Mutating an antibody Fv against Grainyhead-like protein 1 homolog

The starting design was an antibody Fv set against Grainyhead-like protein 1 homolog, with its heavy chain on a charged target helix and its light chain on neighbouring strands and loops. Every structure and binding effect here is a model's prediction, presumably reasonable but not measured.

Target: MKRMACVAEEDICVPQPKKPKVDLQRRVLLYVRKECDEVFDALMLRSPTLNALTEAISEKYALPIDKKARVYQKSKKGVLVNMDDNMIQHYSNEDTFILAVESSAESFRVTLSEI

Starting design: VH: QVQLQESGPGLVAPSQSLSITCTVSGFSQGFLTVNWVRQPPGKGLEWLGMIDSDGSTTYNSALKSRLSISKDNSKSQVFLKMNSLHTDDTARYYCAREGNGYMAYWGQGTTVTVSS VL: DIVLTQSPASLSASVGETVTITCRASGNVDNNVAWYQQKQGKSPQLLVYYAKFLADGVPSRFSGSGSGTQYSLKINSLQPDDFGSYYCQHEYETTTFGGGTKLEIK

Numbering is sequential along each chain, and residues without a heavy-chain or light-chain label belong to the target. The heavy-chain loops met Glu55, Glu59 and Lys60 on the helix, as well as nearby Arg46. The light-chain loops covered Leu29 and Met44 on the strands and the stretch from Asp23 to Arg27.

1. The first step paired heavy-chain S28R/S53N. Heavy-chain Ser28 in CDR-H1 grazed Ala62 and Pro64, while heavy-chain Ser53 in CDR-H2 hydrogen-bonded to Asn51 and Glu55. The variant ranked far worse. It had no reliable pose, and the loss cannot be pinned on either mutation.

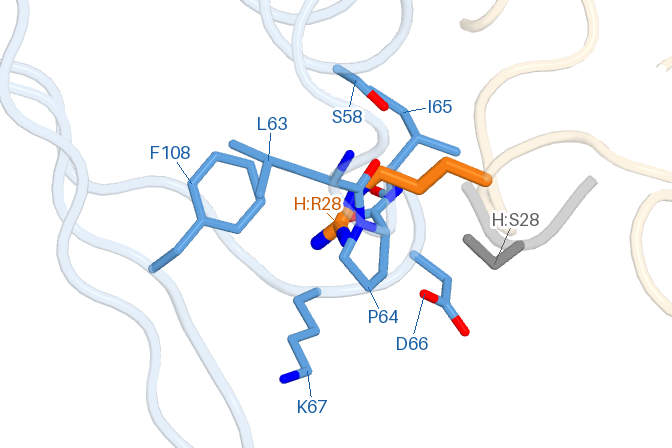
Heavy-chain S28R laid onto the earlier pose near Ser58, Pro64 and Asp66, with the old side chain gray, the new one orange and target residues blue. Only one of the repeated predictions is pictured each time, with dashes for its possible hydrogen bonds; only those that persist from model to model count as bonds in the text.

2. Heavy-chain T33H changed a CDR-H1 threonine that hydrogen-bonded to Arg46 and Glu55. Predicted binding improved, and this became the running best. Histidine bonded to the same partners and also packed against Glu55, while a shift in pose brought heavy-chain Phe31 onto Asn51 and Glu55. The ring probably added contact surface without giving up polarity.

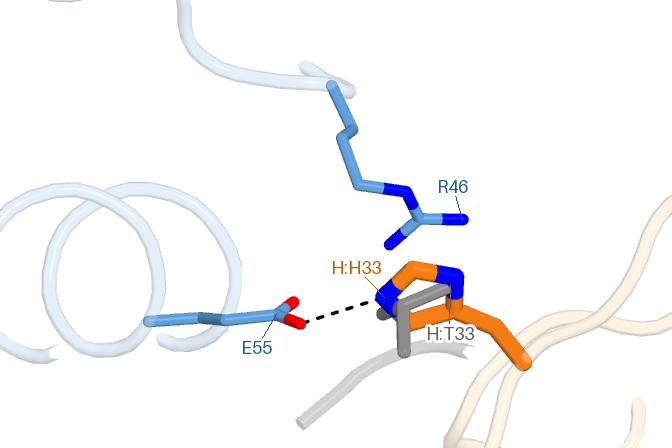
Heavy-chain T33H beside Arg46 and Glu55.

3. Heavy-chain H33V replaced that histidine, bonded to Arg46 and Glu55, with a short hydrophobic side chain. The result was a large predicted loss, with no dependable pose. Valine is shaped like threonine but lacks its hydroxyl, which suggests that this charged spot needs a polar group.

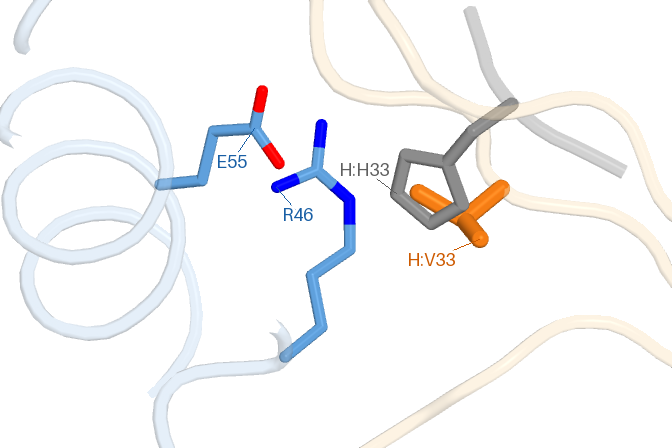
Heavy-chain H33V with Arg46 and Glu55.

4. Light-chain N32Y altered a CDR-L1 asparagine that only brushed Arg27. It ranked better and was carried forward. Tyrosine packed against Gln25, Arg27 and Met44 and hydrogen-bonded to Asn93. Its ring apparently filled space the asparagine could not reach, with the hydroxyl finding a partner beyond.

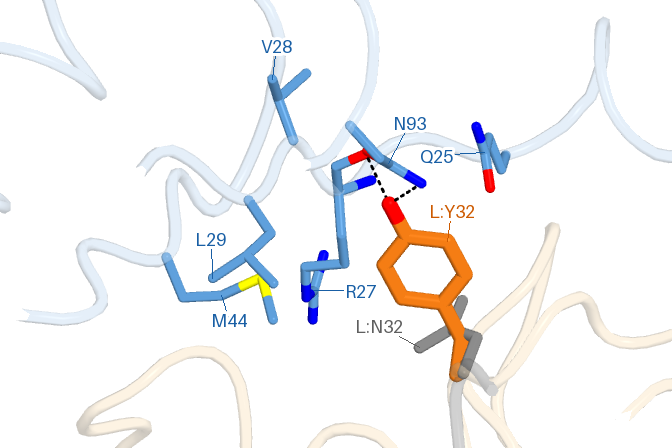
Light-chain N32Y among Gln25, Arg27, Met44 and Asn93.

5. In CDR-H3, heavy-chain G101E put an acid in place of a glycine whose backbone bonded to Arg27. Predicted binding was reduced. The glutamate hardly reached Lys60, the pose moved, and heavy-chain Glu98 lost its salt bridge to Arg46. A long, charged side chain probably fits poorly here.

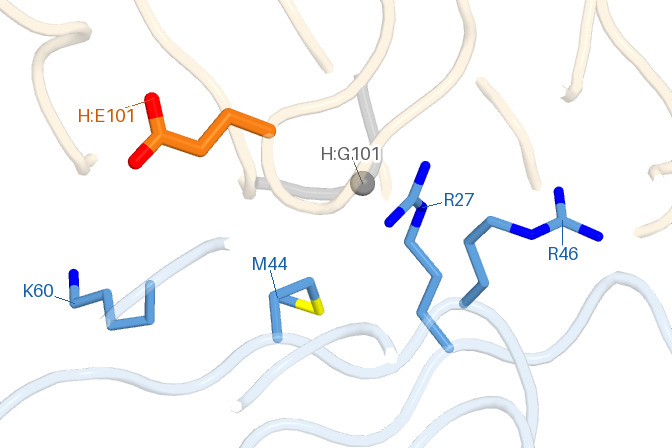
Heavy-chain G101E near Arg27, Met44, Arg46 and Lys60.

6. Light-chain Y32I exchanged the tyrosine lying against Gln25, Arg27 and Met44 and bonded to Asn93. This was predicted to be very harmful. In a shifted pose, isoleucine kept only a glancing contact with Asn93. Hydrophobicity alone seems no substitute for the tyrosine's reach, flat face and hydroxyl.

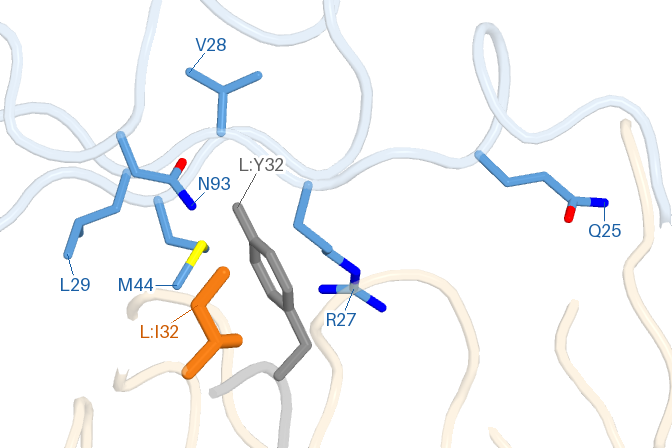
Light-chain Y32I with Gln25, Arg27, Met44 and Asn93.

7. Heavy-chain E98W replaced the CDR-H3 glutamate that now formed salt bridges with Arg27 and Arg46. The design ranked far worse and could not be placed with confidence. Losing the charge between the arginines is a likely cause, though tryptophan's bulk may have contributed.

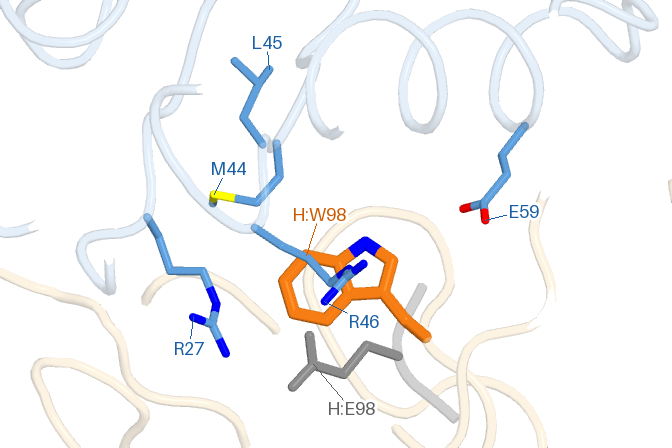
Heavy-chain E98W near Arg27 and Arg46.

8. This step combined heavy-chain R97K with light-chain Y92D. The CDR-H3 arginine paired with Glu55 and Glu59, and the CDR-L3 tyrosine rested on Val22, Leu24 and Gln25. Predicted binding fell sharply. The pose changed, lysine held only Glu59, and aspartate scarcely met Gln25. An acid near Asp23 may be unfavourable, but the two mutations' effects cannot be separated.

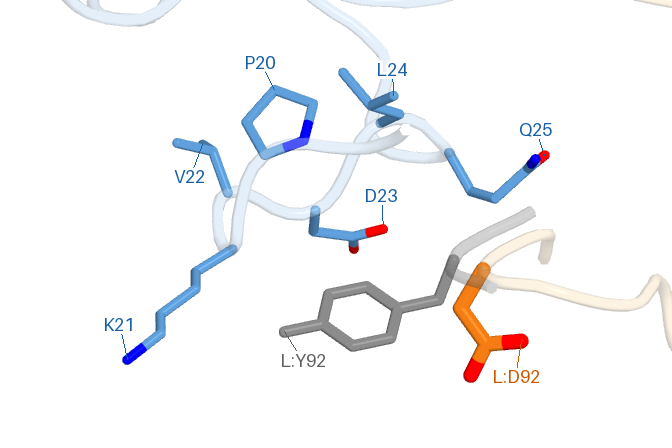
Light-chain Y92D beside Val22, Asp23, Leu24 and Gln25.

9. Heavy-chain H33G removed the side chain that lay against Arg46 and bonded to Glu55. A large predicted loss followed, and no trustworthy pose emerged. Like valine, glycine offers this charged pair no polar side chain, and it may also loosen the loop.

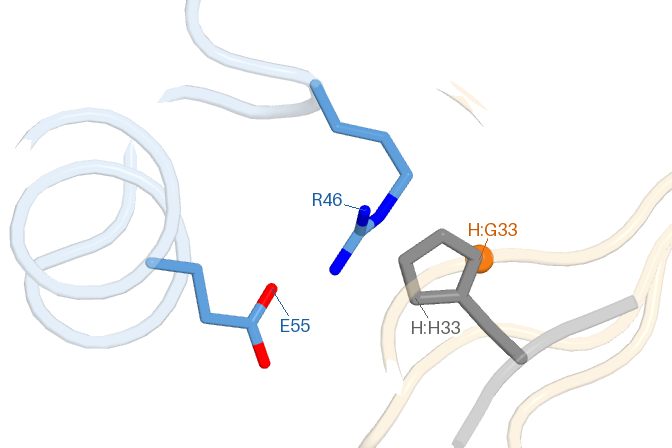
Heavy-chain H33G with Arg46 and Glu55.

10. Heavy-chain D52K came with light-chain N28W. The CDR-H2 aspartate formed a salt bridge with Arg46, whereas the CDR-L1 asparagine had no lasting target contact. The pair ranked worse. In the altered pose, lysine put a positive charge near Arg46 and tryptophan found no steady partner. Repulsion is a plausible cause, although neither mutation was tested alone.

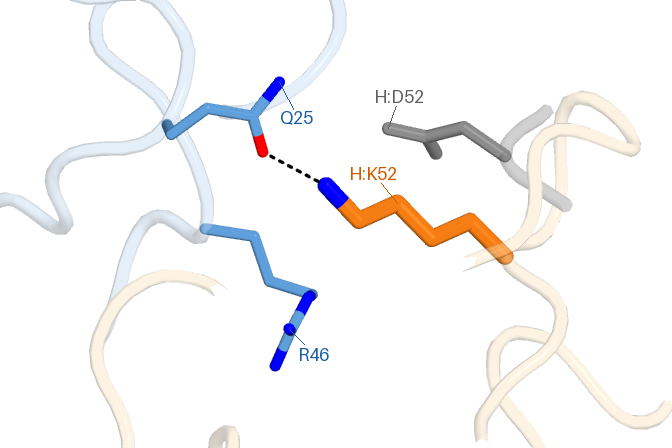
Heavy-chain D52K, with Arg46 and Gln25 drawn.

11. Next came heavy-chain G101A with light-chain F53L. The glycine's backbone bonded to Arg27, and the CDR-L2 phenylalanine covered Leu29, Tyr31 and Ala42. Together they gave a predicted gain and became the running best. Alanine had no steady contact and leucine kept only Leu29, but the pose shifted so that heavy-chain Asn100 bonded to the backbone of Ala42 and Met44. The benefit may lie in that reseating, which cannot be credited to either mutation alone.

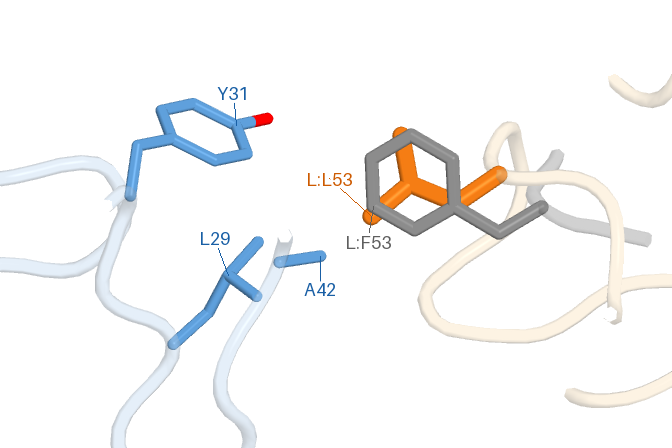
Light-chain F53L against Leu29, Tyr31 and Ala42.

12. Heavy-chain H33G was tried in this new background, where the histidine still met Arg46 and Glu55. It ranked far worse. Glycine made no stable contact, the pose moved, and heavy-chain Asn100 lost its bond to Ala42. The side chain here apparently helps seat the other loops too.

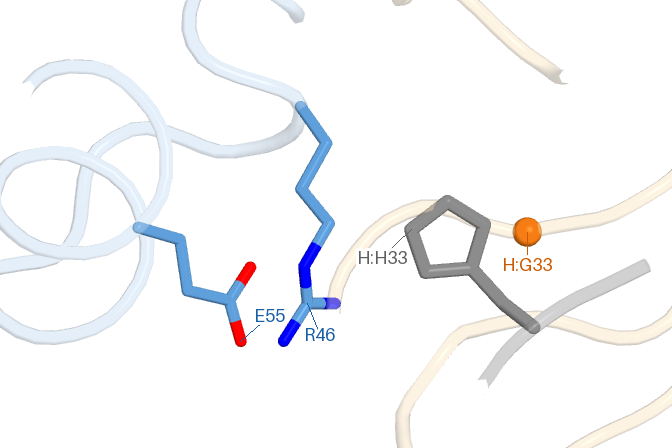
Heavy-chain H33G near Arg46 and Glu55.

13. Heavy-chain H33T/G99S changed the histidine at Arg46 and Glu55 along with a CDR-H3 glycine that skimmed Glu59. Predicted binding was essentially unchanged, so the running best stood. Threonine packed against Arg46, and serine still only skimmed Glu59. In the shifted pose heavy-chain Ser53 bonded to Glu55, perhaps making up for the histidine's bond.

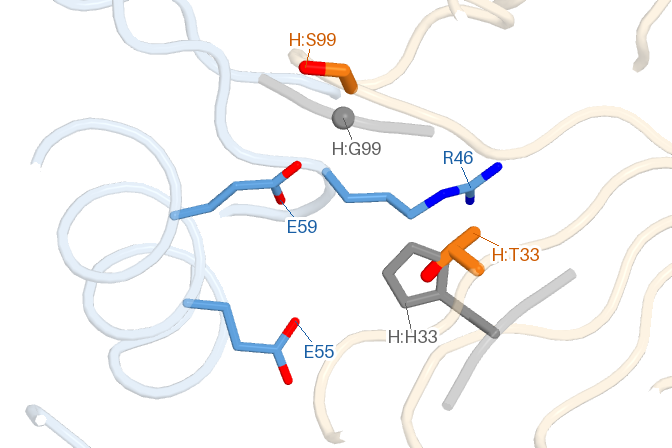
Heavy-chain H33T/G99S with Arg46, Glu55 and Glu59.

14. Heavy-chain D52S/G99D replaced the aspartate paired with Arg46 and the glycine beside Glu59. The combination was predicted to be harmless, but brought no gain and was not kept. Serine lost the salt bridge, the new aspartate hardly touched Glu59, and heavy-chain His33 gained a bond to Arg46. The bridge thus looked dispensable, at least in this combination.

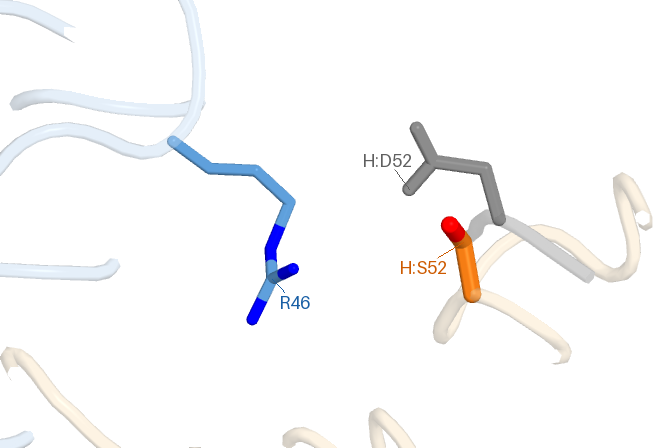
Heavy-chain D52S beside Arg46.

15. Heavy-chain H33T, now alone, restored the original residue where histidine contacted Arg46 and Glu55. It ranked about the same, and histidine stayed. The pose shifted and threonine had no steady contact, while heavy-chain Ser53 again bonded to Glu55. Histidine's earlier advantage seems to depend on the background, and the contacts do not explain why threonine fared so much better than glycine.

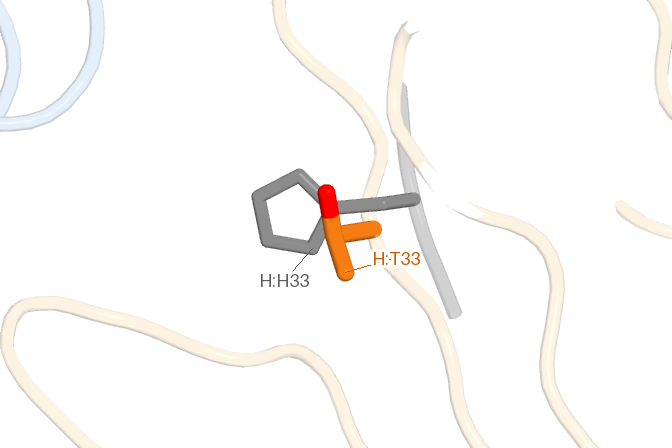
Heavy-chain H33T, with the old binder laid onto the new pose and no target residue close enough to draw.

16. Heavy-chain G99Y was joined by light-chain Y92R. The glycine lightly touched Glu59, and the tyrosine by now had no regular target contact. Predicted binding improved, and both mutations were kept. The new tyrosine packed against Glu59 and the arginine formed a salt bridge with Asp23. As the pose adjusted, the backbone of heavy-chain Ala101 bonded to Arg27, while heavy-chain Asp52 lost Arg46. Added packing and complementary charge could both have helped.

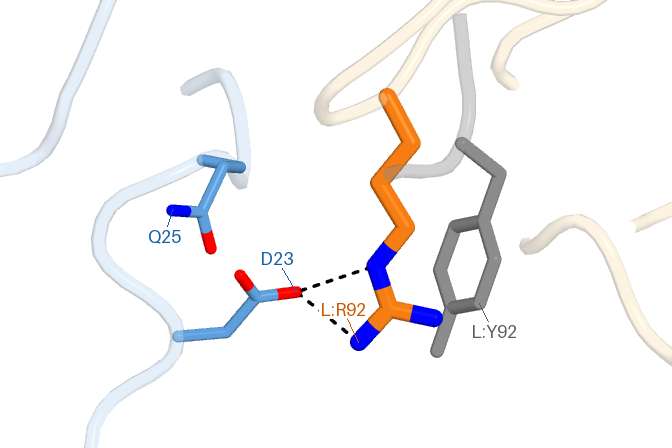
Light-chain Y92R with Asp23 and Gln25.

17. Light-chain L53Y put an aromatic ring back where leucine rested on Leu29. The predicted loss was large. Tyrosine packed against and bonded to Tyr31 instead, while light-chain Lys52 lost its salt bridge to Glu94 and light-chain Tyr50 its packing on Asn93. Since phenylalanine had been accommodated earlier, the hydroxyl or the changed pose may matter more than ring size.

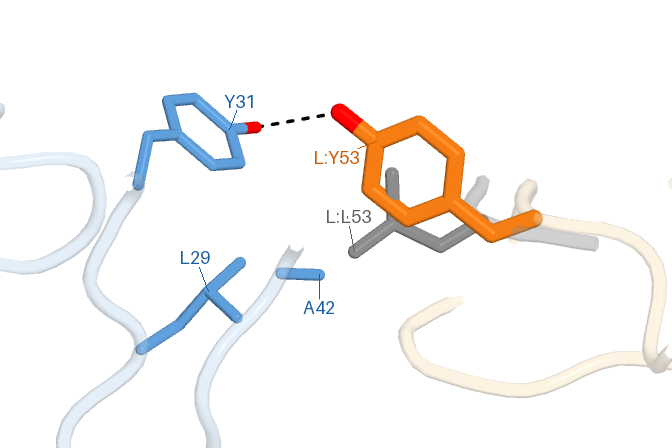
Light-chain L53Y near Leu29, Tyr31 and Ala42.

The best design overall came from step 16, carrying heavy-chain T33H/G99Y/G101A and light-chain N32Y/F53L/Y92R. It ranked far better than the start, with a confidently predicted interface.

Final design: VH: QVQLQESGPGLVAPSQSLSITCTVSGFSQGFLHVNWVRQPPGKGLEWLGMIDSDGSTTYNSALKSRLSISKDNSKSQVFLKMNSLHTDDTARYYCAREYNAYMAYWGQGTTVTVSS VL: DIVLTQSPASLSASVGETVTITCRASGNVDNYVAWYQQKQGKSPQLLVYYAKLLADGVPSRFSGSGSGTQYSLKINSLQPDDFGSYYCQHERETTTFGGGTKLEIK

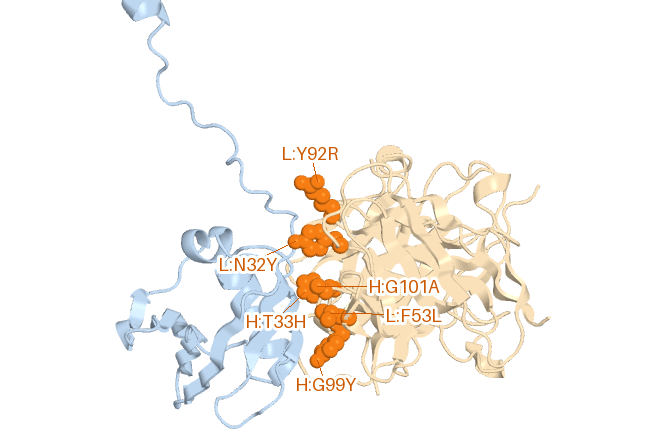
The final complex, with the target pale blue, the binder pale orange and side chains that differ from the start as orange spheres.

Against this target, the predictions favor a binder that engages Arg27, Arg46 and Glu55 and packs over Leu29 and Met44. The clearest preferences are an acid at heavy-chain 98 facing the arginines, histidine or threonine at heavy-chain 33, and tyrosine at light-chain 32 reaching across Arg27 to Asn93. Heavy-chain Asn100 bonds to the target's strand backbone, and light-chain Tyr50 covers Leu29 and Met44. From paired mutations, and so less certainly, the predictions also favor alanine at heavy-chain 101, leucine at light-chain 53, tyrosine at heavy-chain 99 against Glu59, and arginine at light-chain 92 opposite Asp23.

They disfavor valine or glycine at heavy-chain 33, tryptophan at heavy-chain 98, glutamate at heavy-chain 101, isoleucine at light-chain 32 and tyrosine at light-chain 53. A positive charge beside Arg46 or a negative one near Asp23 is probably also best avoided.